The binder covers a patch of ribonuclease P protein component 1 from Thermoprotei where loops and a short helix lie beside a pair of strands, mixing hydrophobic side chains with charged ones.

Target sequence: MKRRGSNLRYHEILGLPVRVISSIDPGIEGVEGIVVNETMKTIEIRVGEREVVTFKSGTRYRFKIPETGEVVDIDGDMLLGRPEDRVRMVLKKR

The starting antibody Fv: VH: QVQLQQPGAELVKPGASVKLSCKASGYTFNYFLINWVKQRPGQGLEWIGNIKPQNGKIHYNEKFKNKATLTVDTSSSTAYMQLSSLTSDDSAVYYCANIAGSDVYWGQGTLVTVSA VL: DIVMTQAAPSVPVTPGESVSISCRSSKSLTHPDGITLLYWFLQRPGQSPQLLIYRGSNRASGVPDRFSGSGSGTAFTLRISRVEAEDVGVYYCLQTLQYPMTFGAGTKLELK

A model of the two together, with the target as the first chain:
């Protein structure tokens, strides 16, 4: 299934350009870079030489999808869980 | 490597002003808050305020709103804090810091000594 | 303003002992989704503060596993098992939930 704005929550986000639009943690708000790791509860963003661990809950992300050029704003709560588990949820819906 | 470089010391007279610098290197300056923290000799840490270089937005601790002025120069990746109307109570070490979850860096601090 | 209280200004310790350092806040630091906006820092003599714990319980990179953070709501604990000589310094908690950000007054860990 091709990665699009409407289904991004069900795909692996590793390697995507990302920006933190807002967060309950003021220290990470506005950071921008590339997703380099993802866990059940976190997204790690590389910003130059720095790597910032962000918690999905309480954070809103903006992703850019290179395949389509789409820019997608997603609440981190919608990204909770491991990427492989989110893919299984898509398969169950079908 | 990420660094926040601060001058080691400033000697100033009562009633004067001083402008402290915090030069960032090794990262994209615009994306990280610069926090300023005061520590009097033998005392604890006190948060002064912060500035977001990306948009210039500032938050001050009300205690310091009429004492400190925060600015940035994004072309030189440098944050500044000006302290005005200096008194002996302003004698302290002043730190700049990024505090971004797991990603935290402190400058070495500037010792400001207010002496006649 | 959120007041951060570290009730013990100093804690004497013998190397090899385990100790706990407490921090209390005047307001809950735990967001409804369970995230706690609390940091622990160590300031060794003559040095800048360094990060030990972020978000209440997460060890920063390079911090030994003998350091652990716990607590929620308004009561928080930093535990140090098997204290070593290099652990001497002042420990500060910091809340970042609400502006102004506020530190506790610090707890000095001293060798007996």
């Amino acid at each position: 299934m091709k990665r699009r704005g409407s289904n991004l929550r069900y795909h692996e986000i590793l390697g995507l350009p990302v920006r933190v639009i807002s967060s309950i943690d003021p220290g990470i708000e506005g950071v921008e870079g590339i997703v380099v790791n993802e866990t059940m509860k976190t997204i790690e963003i590389r910003v130059g030489e720095r790597e910032v661990v962000t918690f999905k809950s309480g954070t809103r992300y903006r992703f850019k999808i290179p395949e389509t050029g789409e820019v997608v704003d997603i609440d981190g709560d919608m990204l909770l869980g491991r990427p492989e588990d989110r893919v299984r949820m898509v398969l169950k819906k079908r | 490597q990420v660094q926040l470089q601060q001058p080691g010391a400033e000697l100033v007279k009562p009633g004067a002003s001083v402008k402290l610098s915090c030069k960032a290197s090794g990262y994209t300056f615009n994306y990280f808050l610069i926090n300023w923290v005061k520590q009097r000799p033998g005392q604890g840490l006190e948060w002064i305020g912060n500035i977001k270089p990306q948009n210039g937005k500032i938050h001050y601790n009300e205690k310091f709103k009429n004492k400190a002025t925060l600015t940035v120069d994004t072309s030189s990746s440098t944050a500044y804090m000006q302290l005005s109307s200096l008194t002996s109570d302003d004698s302290a070490v002043y730190y700049c810091a990024n505090i971004a979850g797991s990603d935290v860096y402190w400058g070495q601090g500037t010792l400001v000594t207010v002496s006649a | 303003d959120i007041v951060m209280t570290q009730a013990a200004p100093s804690v004497p310790v013998t190397p090899g002992e385990s100790v706990s350092i407490s921090c209390r806040s005047s307001k809950s630091l735990t967001h409804p989704d369970g995230i706690t906006l609390l940091y622990w820092f160590l300031q060794r003599p003559g040095q800048s503060p360094q990060l030990l714990i972020y978000r209440g319980s997460n060890r920063a990179s390079g911090v030994p596993d003998r350091f652990s953070g716990s607590g929620s709501g308004t009561a928080f604990t930093l535990r140090i098992s098997r204290v070593e000589a290099e652990d001497v310094g002042v420990y500060y908690c910091l809340q970042t939930l609400q502006y102004p950000m506020t530190f506790g007054a610090g707890t000095k860990l001293e060798l007996k």

Binder residues carry H: or L: for the heavy or light chain, target residues have no prefix, and numbering is sequential along each chain. Every structure and effect on binding here is a model's presumably reasonable guess, not a measurement.

## Variant 1

Glutamate in place of H:Phe32, alanine in place of H:Asp103 and histidine in place of L:Tyr39 are together predicted to impair binding relative to the start. The original phenylalanine rests against Val31, Val47, Arg50 and Val52, while the aspartate forms a salt bridge with Arg50. The variant has no reliable pose. Placing a charge among valines and removing an ion pair could both be costly.

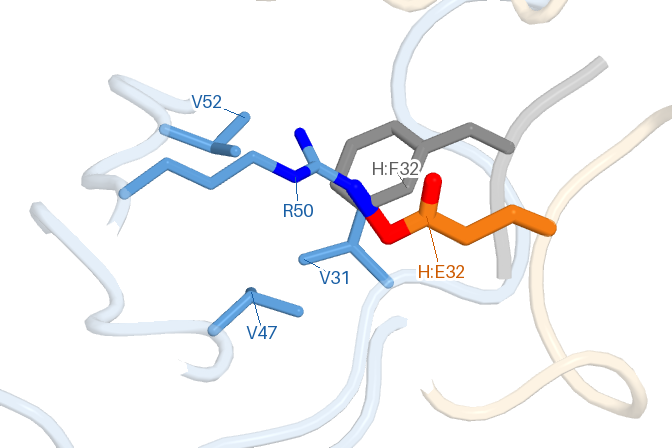
Glutamate in place of H:Phe32 near Val31, Val47, Arg50 and Val52, with the old side chain gray, the new one orange and target residues blue. Only one of the repeated predictions is pictured each time, with dashes for its possible hydrogen bonds; some don't hold up in repeat predictions, and the text doesn't count them.

## Variant 2

With serine in place of H:Gly26, valine in place of H:Ala100, histidine in place of H:Tyr105 and tryptophan in place of L:Tyr99, the design underperforms in silico. At the start, H:Ala100 sits against Gly27 and H:Tyr105 against Arg50, while the other two only graze the target. The new complex is too uncertain to show which edit matters.

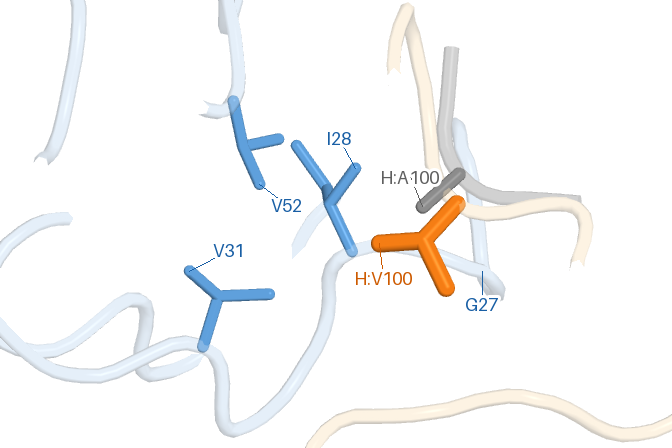
Valine in place of H:Ala100, with Gly27, Ile28, Val31 and Val52.

## Variant 3

The modelled interface deteriorates sharply with glutamate in place of H:Phe32, isoleucine in place of H:Ala100, glutamine in place of L:Asp33 and serine in place of L:Ile35. Glutamine removes a charge that may repel Asp77, but the glutamate and serine sacrifice hydrophobic side chains facing the valine cluster and Ile24, respectively. No dependable pose emerges to separate these effects.

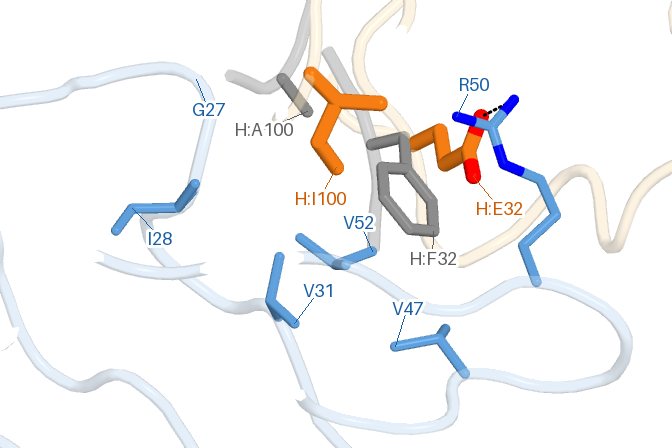
Glutamate in place of H:Phe32 and isoleucine in place of H:Ala100, with Gly27, Ile28, Val31, Val47, Arg50 and Val52.

## Variant 4

Alanine in place of H:Asn98, on its own, is predicted to impair binding severely. The asparagine lies against Arg50 and hydrogen-bonds to it; with alanine, the binder's placement becomes uncertain. The amide may help seat the arginine, support the CDR-H3 loop, or both.

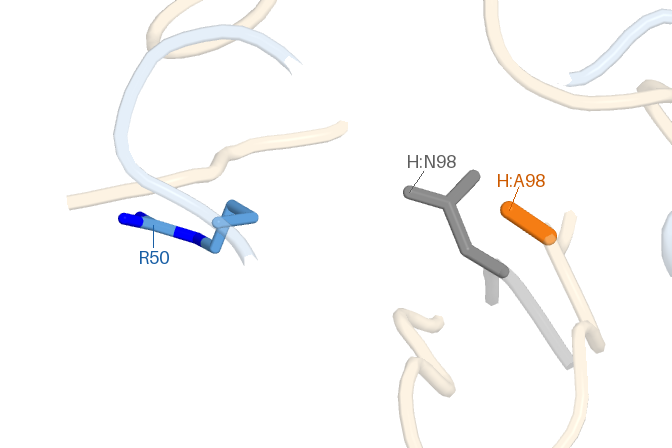
Alanine in place of H:Asn98, beside Arg50.

## Variant 5

Glycine in place of L:His31 leaves predicted binding about the same. The histidine's contact with Ile24 disappears, as does the packing of H:Ser102 against Val53, while H:Gln54 gains a hydrogen bond to Arg19. The ring seems dispensable here, or its loss is offset. The start remains the best design so far.

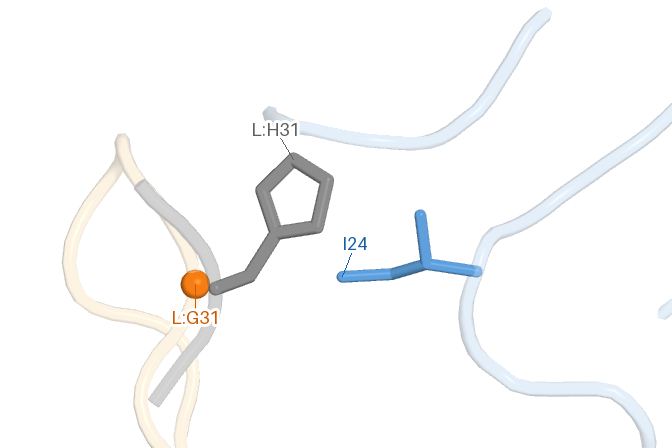
Glycine in place of L:His31, beside Ile24.

## Variant 6

This variant puts glycine in place of H:Leu33, valine in place of H:Ala100, valine in place of L:Ile35 and phenylalanine in place of L:Tyr54, and it underperforms in silico. Shortening the leucine and isoleucine removes nonpolar surface that faced Pro26 and Ile24. That could contribute, though the model cannot settle on a pose.

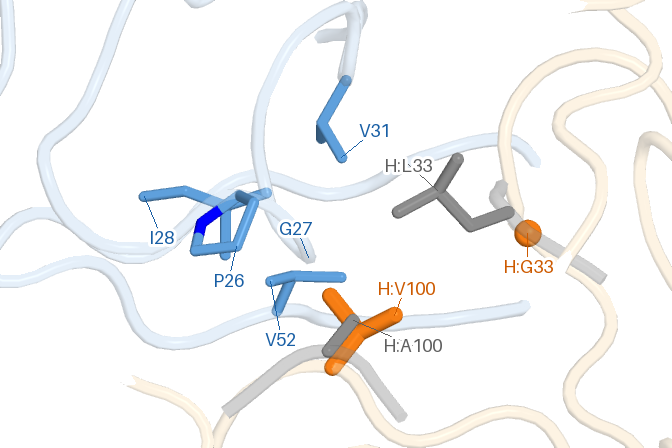
Valine in place of H:Ala100 and glycine in place of H:Leu33, with Pro26, Gly27, Ile28, Val31 and Val52.

## Variant 7

Proline in place of H:Tyr27, isoleucine in place of H:Phe32, glycine in place of H:Ala100 and tyrosine in place of L:Asn58 make little difference in silico, and none is kept. Contact with Arg50 thins, and the isoleucine misses the valines. In exchange, the new tyrosine meets Phe55, H:Thr28 reaches Val47 and H:Gln54 bonds to the Gly30 backbone. H:Asn98 also lets go of Arg50, so that bond alone may not explain variant 4.

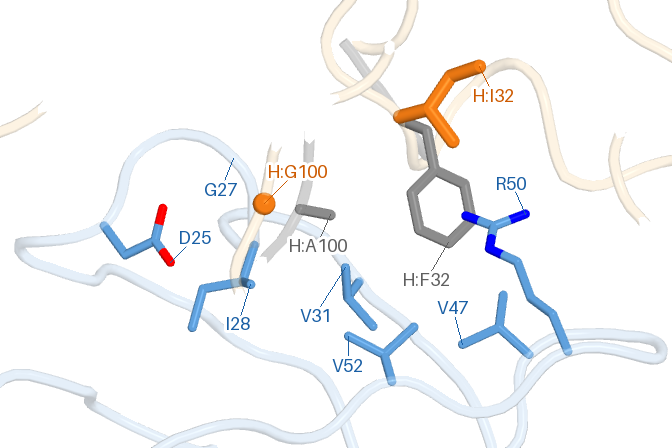
Isoleucine in place of H:Phe32 and glycine in place of H:Ala100, with Asp25, Gly27, Ile28, Val31, Val47, Arg50 and Val52.

## Variant 8

Tryptophan in place of H:Asn98, tyrosine in place of H:Asp103, histidine in place of L:Ile35 and asparagine in place of L:Tyr39 are predicted to impair binding greatly. Both polar partners of Arg50 become bulky aromatics. Rings can stack on arginine, but these may crowd it and cannot replace the salt bridge. With no trustworthy pose, that remains an inference.

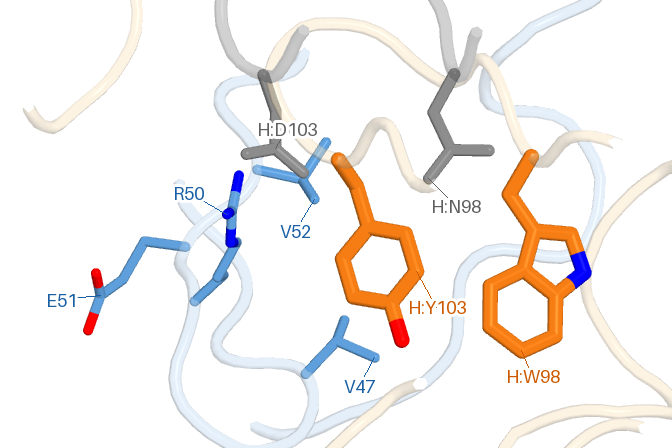
Tyrosine in place of H:Asp103 and tryptophan in place of H:Asn98, with Val47, Arg50, Glu51 and Val52.

## Variant 9

With histidine in place of H:Gly101 as the only edit, the modelled interface deteriorates. The glycine just brushes Asp25 and Ile28, and the variant finds no convincing pose. There may be no room for a ring, or the loop may need glycine's backbone flexibility.

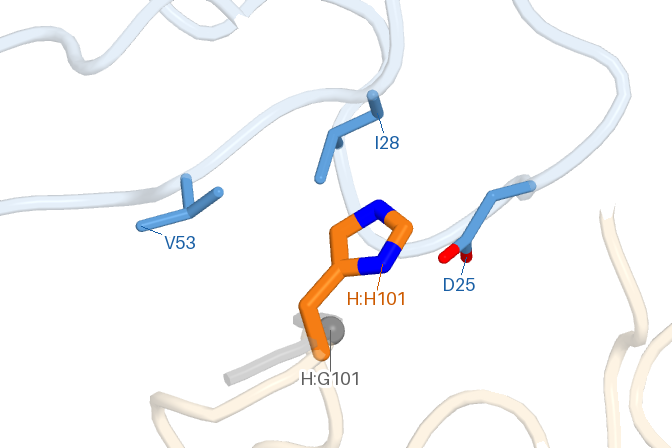
Histidine in place of H:Gly101, with Asp25, Ile28 and Val53.

## Variant 10

Combining threonine in place of H:Leu33, histidine in place of H:Ile99, lysine in place of H:Gly101 and alanine in place of L:His31 gives a design that underperforms badly in silico. The leucine that covered Pro26 shrinks, and two CDR-H3 residues near the target's short helix change character. The pose is unresolved, but filling in H:Gly101 is a suspect, given variant 9.

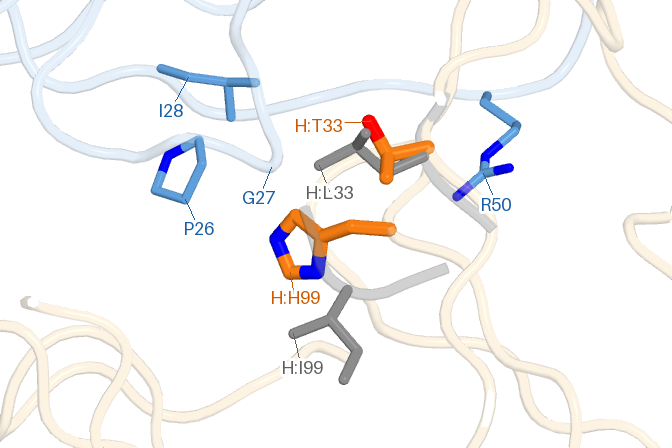
Threonine in place of H:Leu33 and histidine in place of H:Ile99, laid onto the earlier design's pose, with Pro26, Gly27, Ile28 and Arg50.

## Variant 11

The modelled interface holds roughly level with alanine in place of H:Gly26, isoleucine in place of L:Asn58 and methionine in place of L:Tyr99. The isoleucine and methionine settle against Phe55 and Pro26, which their predecessors only grazed. Meanwhile H:Tyr27 leaves Arg50 and H:Phe32 slips off Val31 and Val47. Gains and losses appear to cancel, and the start stays in place.

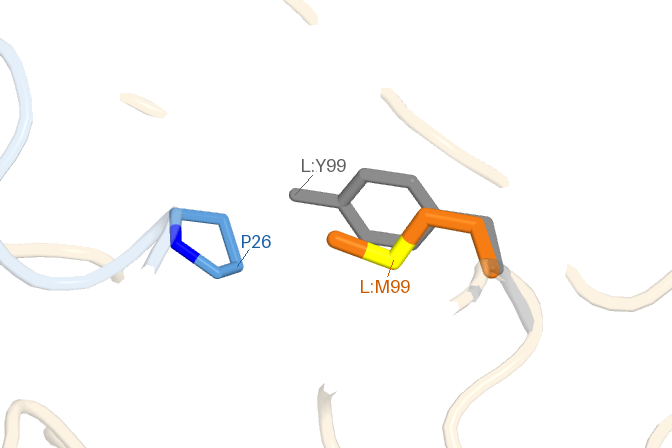
Methionine in place of L:Tyr99, beside Pro26.

## Variant 12

Asparagine in place of H:Ser102 is predicted to improve binding greatly. Serine touches Val53 and hydrogen-bonds to its backbone; asparagine keeps both interactions and also bonds to the backbone of Glu51. Its longer amide, both donor and acceptor, seems well matched to this exposed strand edge, enough to outweigh a lost bond between H:Tyr31 and Glu32. This becomes the best design so far.

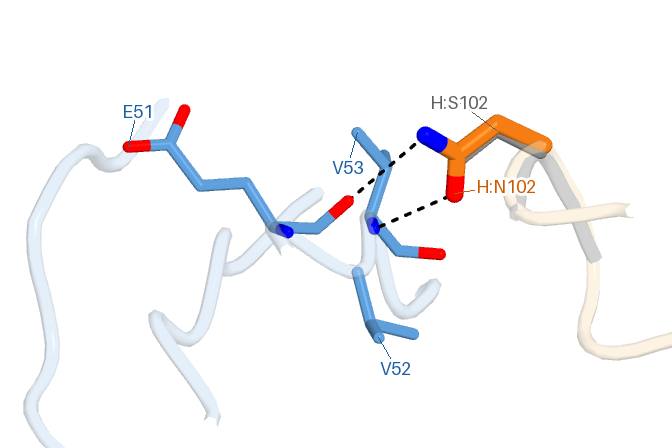
Asparagine in place of H:Ser102, along Glu51, Val52 and Val53.

## Variant 13

Asparagine in place of H:Gly26, threonine in place of H:Ala100, valine in place of L:His31 and isoleucine in place of L:Leu37 together outperform variant 12 in silico. The threonine leans on Ile28 instead of Gly27, the valine maintains contact with Ile24, and the isoleucine trades Ile24 for Phe55 while staying on Asp25. The asparagine hardly reaches Arg50. Rearranged packing may explain the gain, though no edit is isolated, and all four carry forward.

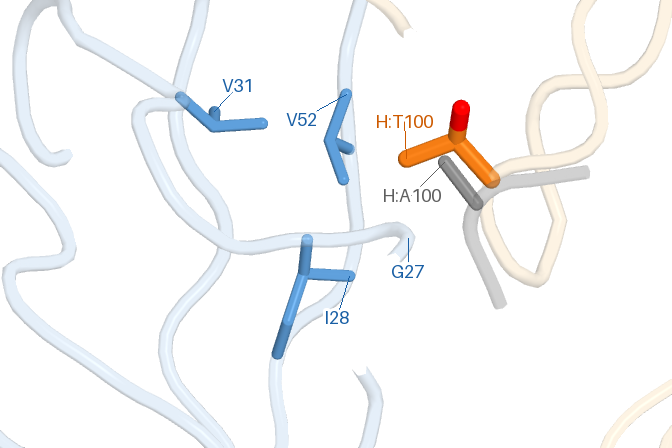
Threonine in place of H:Ala100, with Gly27, Ile28, Val31 and Val52.

## Variant 14

With alanine in place of H:Thr100, histidine in place of L:Val31 and glycine in place of L:Asp33, the modelled interface improves over variant 13. The first two restore starting residues: alanine makes only light contact, while histidine spans Ile24 and Gly58. Glycine largely withdraws from Ser57. Elsewhere, L:Tyr39 gains a hydrogen bond to Asp25, L:Ile37 reaches Ile24 and H:Leu33 returns to Pro26. The light chain may be seating more closely, and this is now the best design so far.

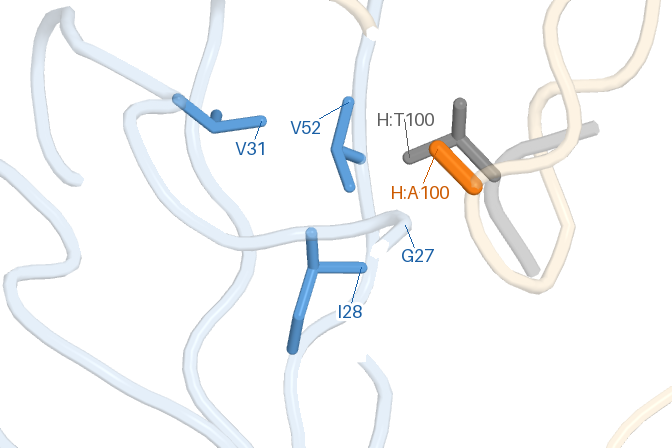
Alanine in place of H:Thr100, with Gly27, Ile28, Val31 and Val52.

## Variant 15

Serine in place of H:Ala100, leucine in place of L:Arg55 and aspartate in place of L:Leu97 are predicted to impair binding heavily relative to variant 14. Serine gains a bond to the Gly27 backbone. However, leucine keeps only the arginine's contact with Phe55, losing its bond to the Val53 backbone, and aspartate scarcely meets Ile24, where L:Leu97 fitted. H:Phe32 also leaves the valines. The new bond apparently cannot cover these losses.

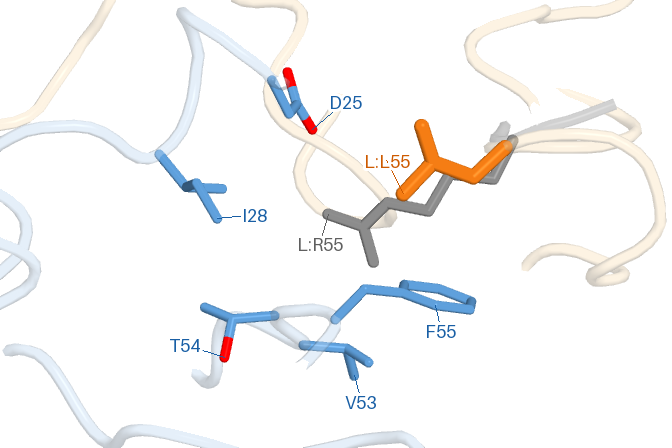
Leucine in place of L:Arg55, with Asp25, Ile28, Val53, Thr54 and Phe55.

## Variant 16

Serine in place of H:Asn102, phenylalanine in place of L:His31, leucine in place of L:Ile37 and glutamine in place of L:Thr96 underperform variant 14 by a wide margin in silico. Serine loses the Glu51 backbone bond and the contact with Val52, leucine loses Phe55, and glutamine drops the threonine's bond to Asp25. Phenylalanine preserves the histidine's contacts. Reversing variant 12 probably contributes, and a new salt bridge from L:Arg55 to Asp25 does not make up the difference.

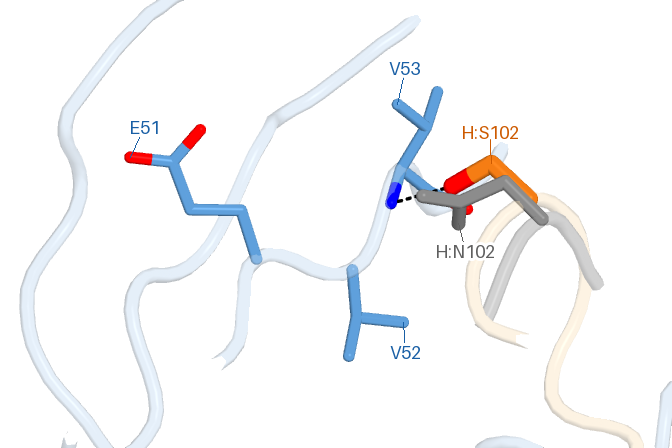
Serine in place of H:Asn102, along Glu51, Val52 and Val53.

## Variant 17

Phenylalanine in place of L:Ile35 is predicted to impair binding compared with variant 14. The isoleucine now rests on Phe55, whereas the ring lies against Ile24 and Ser57. L:His31 loses Gly58, L:Ile37 loses Phe55, and L:Arg55 loses its bond to the Val53 backbone. The larger side chain seems to unsettle its neighbours.

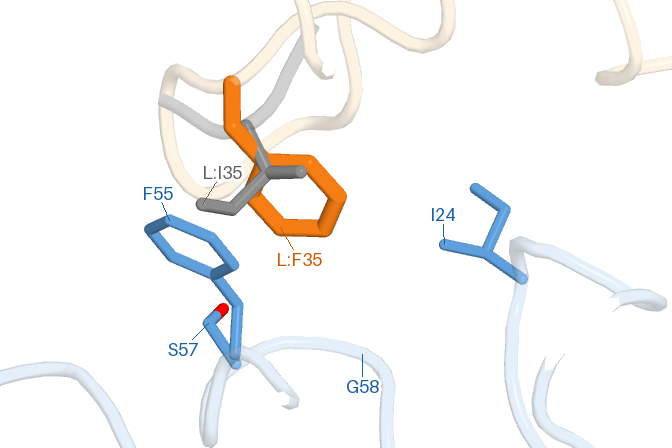
Phenylalanine in place of L:Ile35, with Ile24, Phe55, Ser57 and Gly58.

## What the predictions favor

Variant 14 is the best design overall, far outperforming the start in silico with a confidently modelled interface. It retains asparagine in place of H:Gly26, asparagine in place of H:Ser102, glycine in place of L:Asp33 and isoleucine in place of L:Leu37.

Its sequence: VH: QVQLQQPGAELVKPGASVKLSCKASNYTFNYFLINWVKQRPGQGLEWIGNIKPQNGKIHYNEKFKNKATLTVDTSSSTAYMQLSSLTSDDSAVYYCANIAGNDVYWGQGTLVTVSA VL: DIVMTQAAPSVPVTPGESVSISCRSSKSLTHPGGITILYWFLQRPGQSPQLLIYRGSNRASGVPDRFSGSGSGTAFTLRISRVEAEDVGVYYCLQTLQYPMTFGAGTKLELK

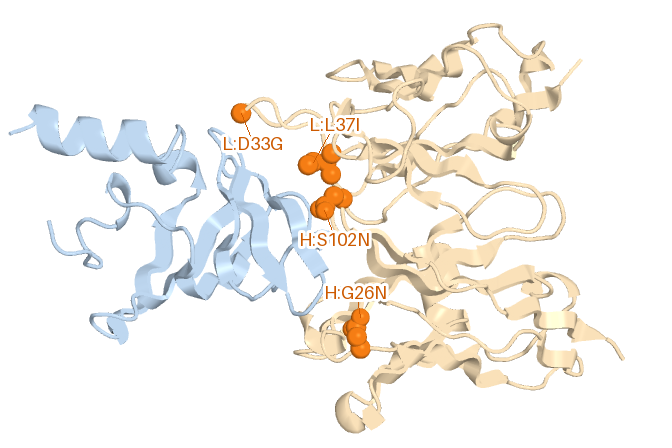
The final complex, with the target pale blue, the binder pale orange and side chains that differ from the start as orange spheres.

The predictions most clearly favor asparagine at H:102, bonding to the Glu51 and Val53 backbone, along with asparagine at H:98 beside Arg50 and glycine at H:101. Single edits support each choice, as well as isoleucine over phenylalanine at L:35.

Support for the rest comes from grouped edits and modelled contacts. Arg50 suits the negative charge of H:Asp103, Asp25 suits the hydroxyls of L:Tyr39 and L:Thr96, and L:Arg55 adds a bond to the strand edge. Nonpolar partners cover the hydrophobic spots: H:Phe32 on the valine cluster, H:Leu33 on Pro26, L:Leu97 on Ile24, and L:Ile35 and L:Ile37 on Phe55. L:31 appears more tolerant.

The predictions argue for avoiding acidic residues against the valines or Ile24, bulk at H:101 or L:35, and replacement of Arg50's polar partners. At H:100, alanine and threonine appear in improved designs, while valine, isoleucine and serine appear only in poorer ones, always alongside other edits.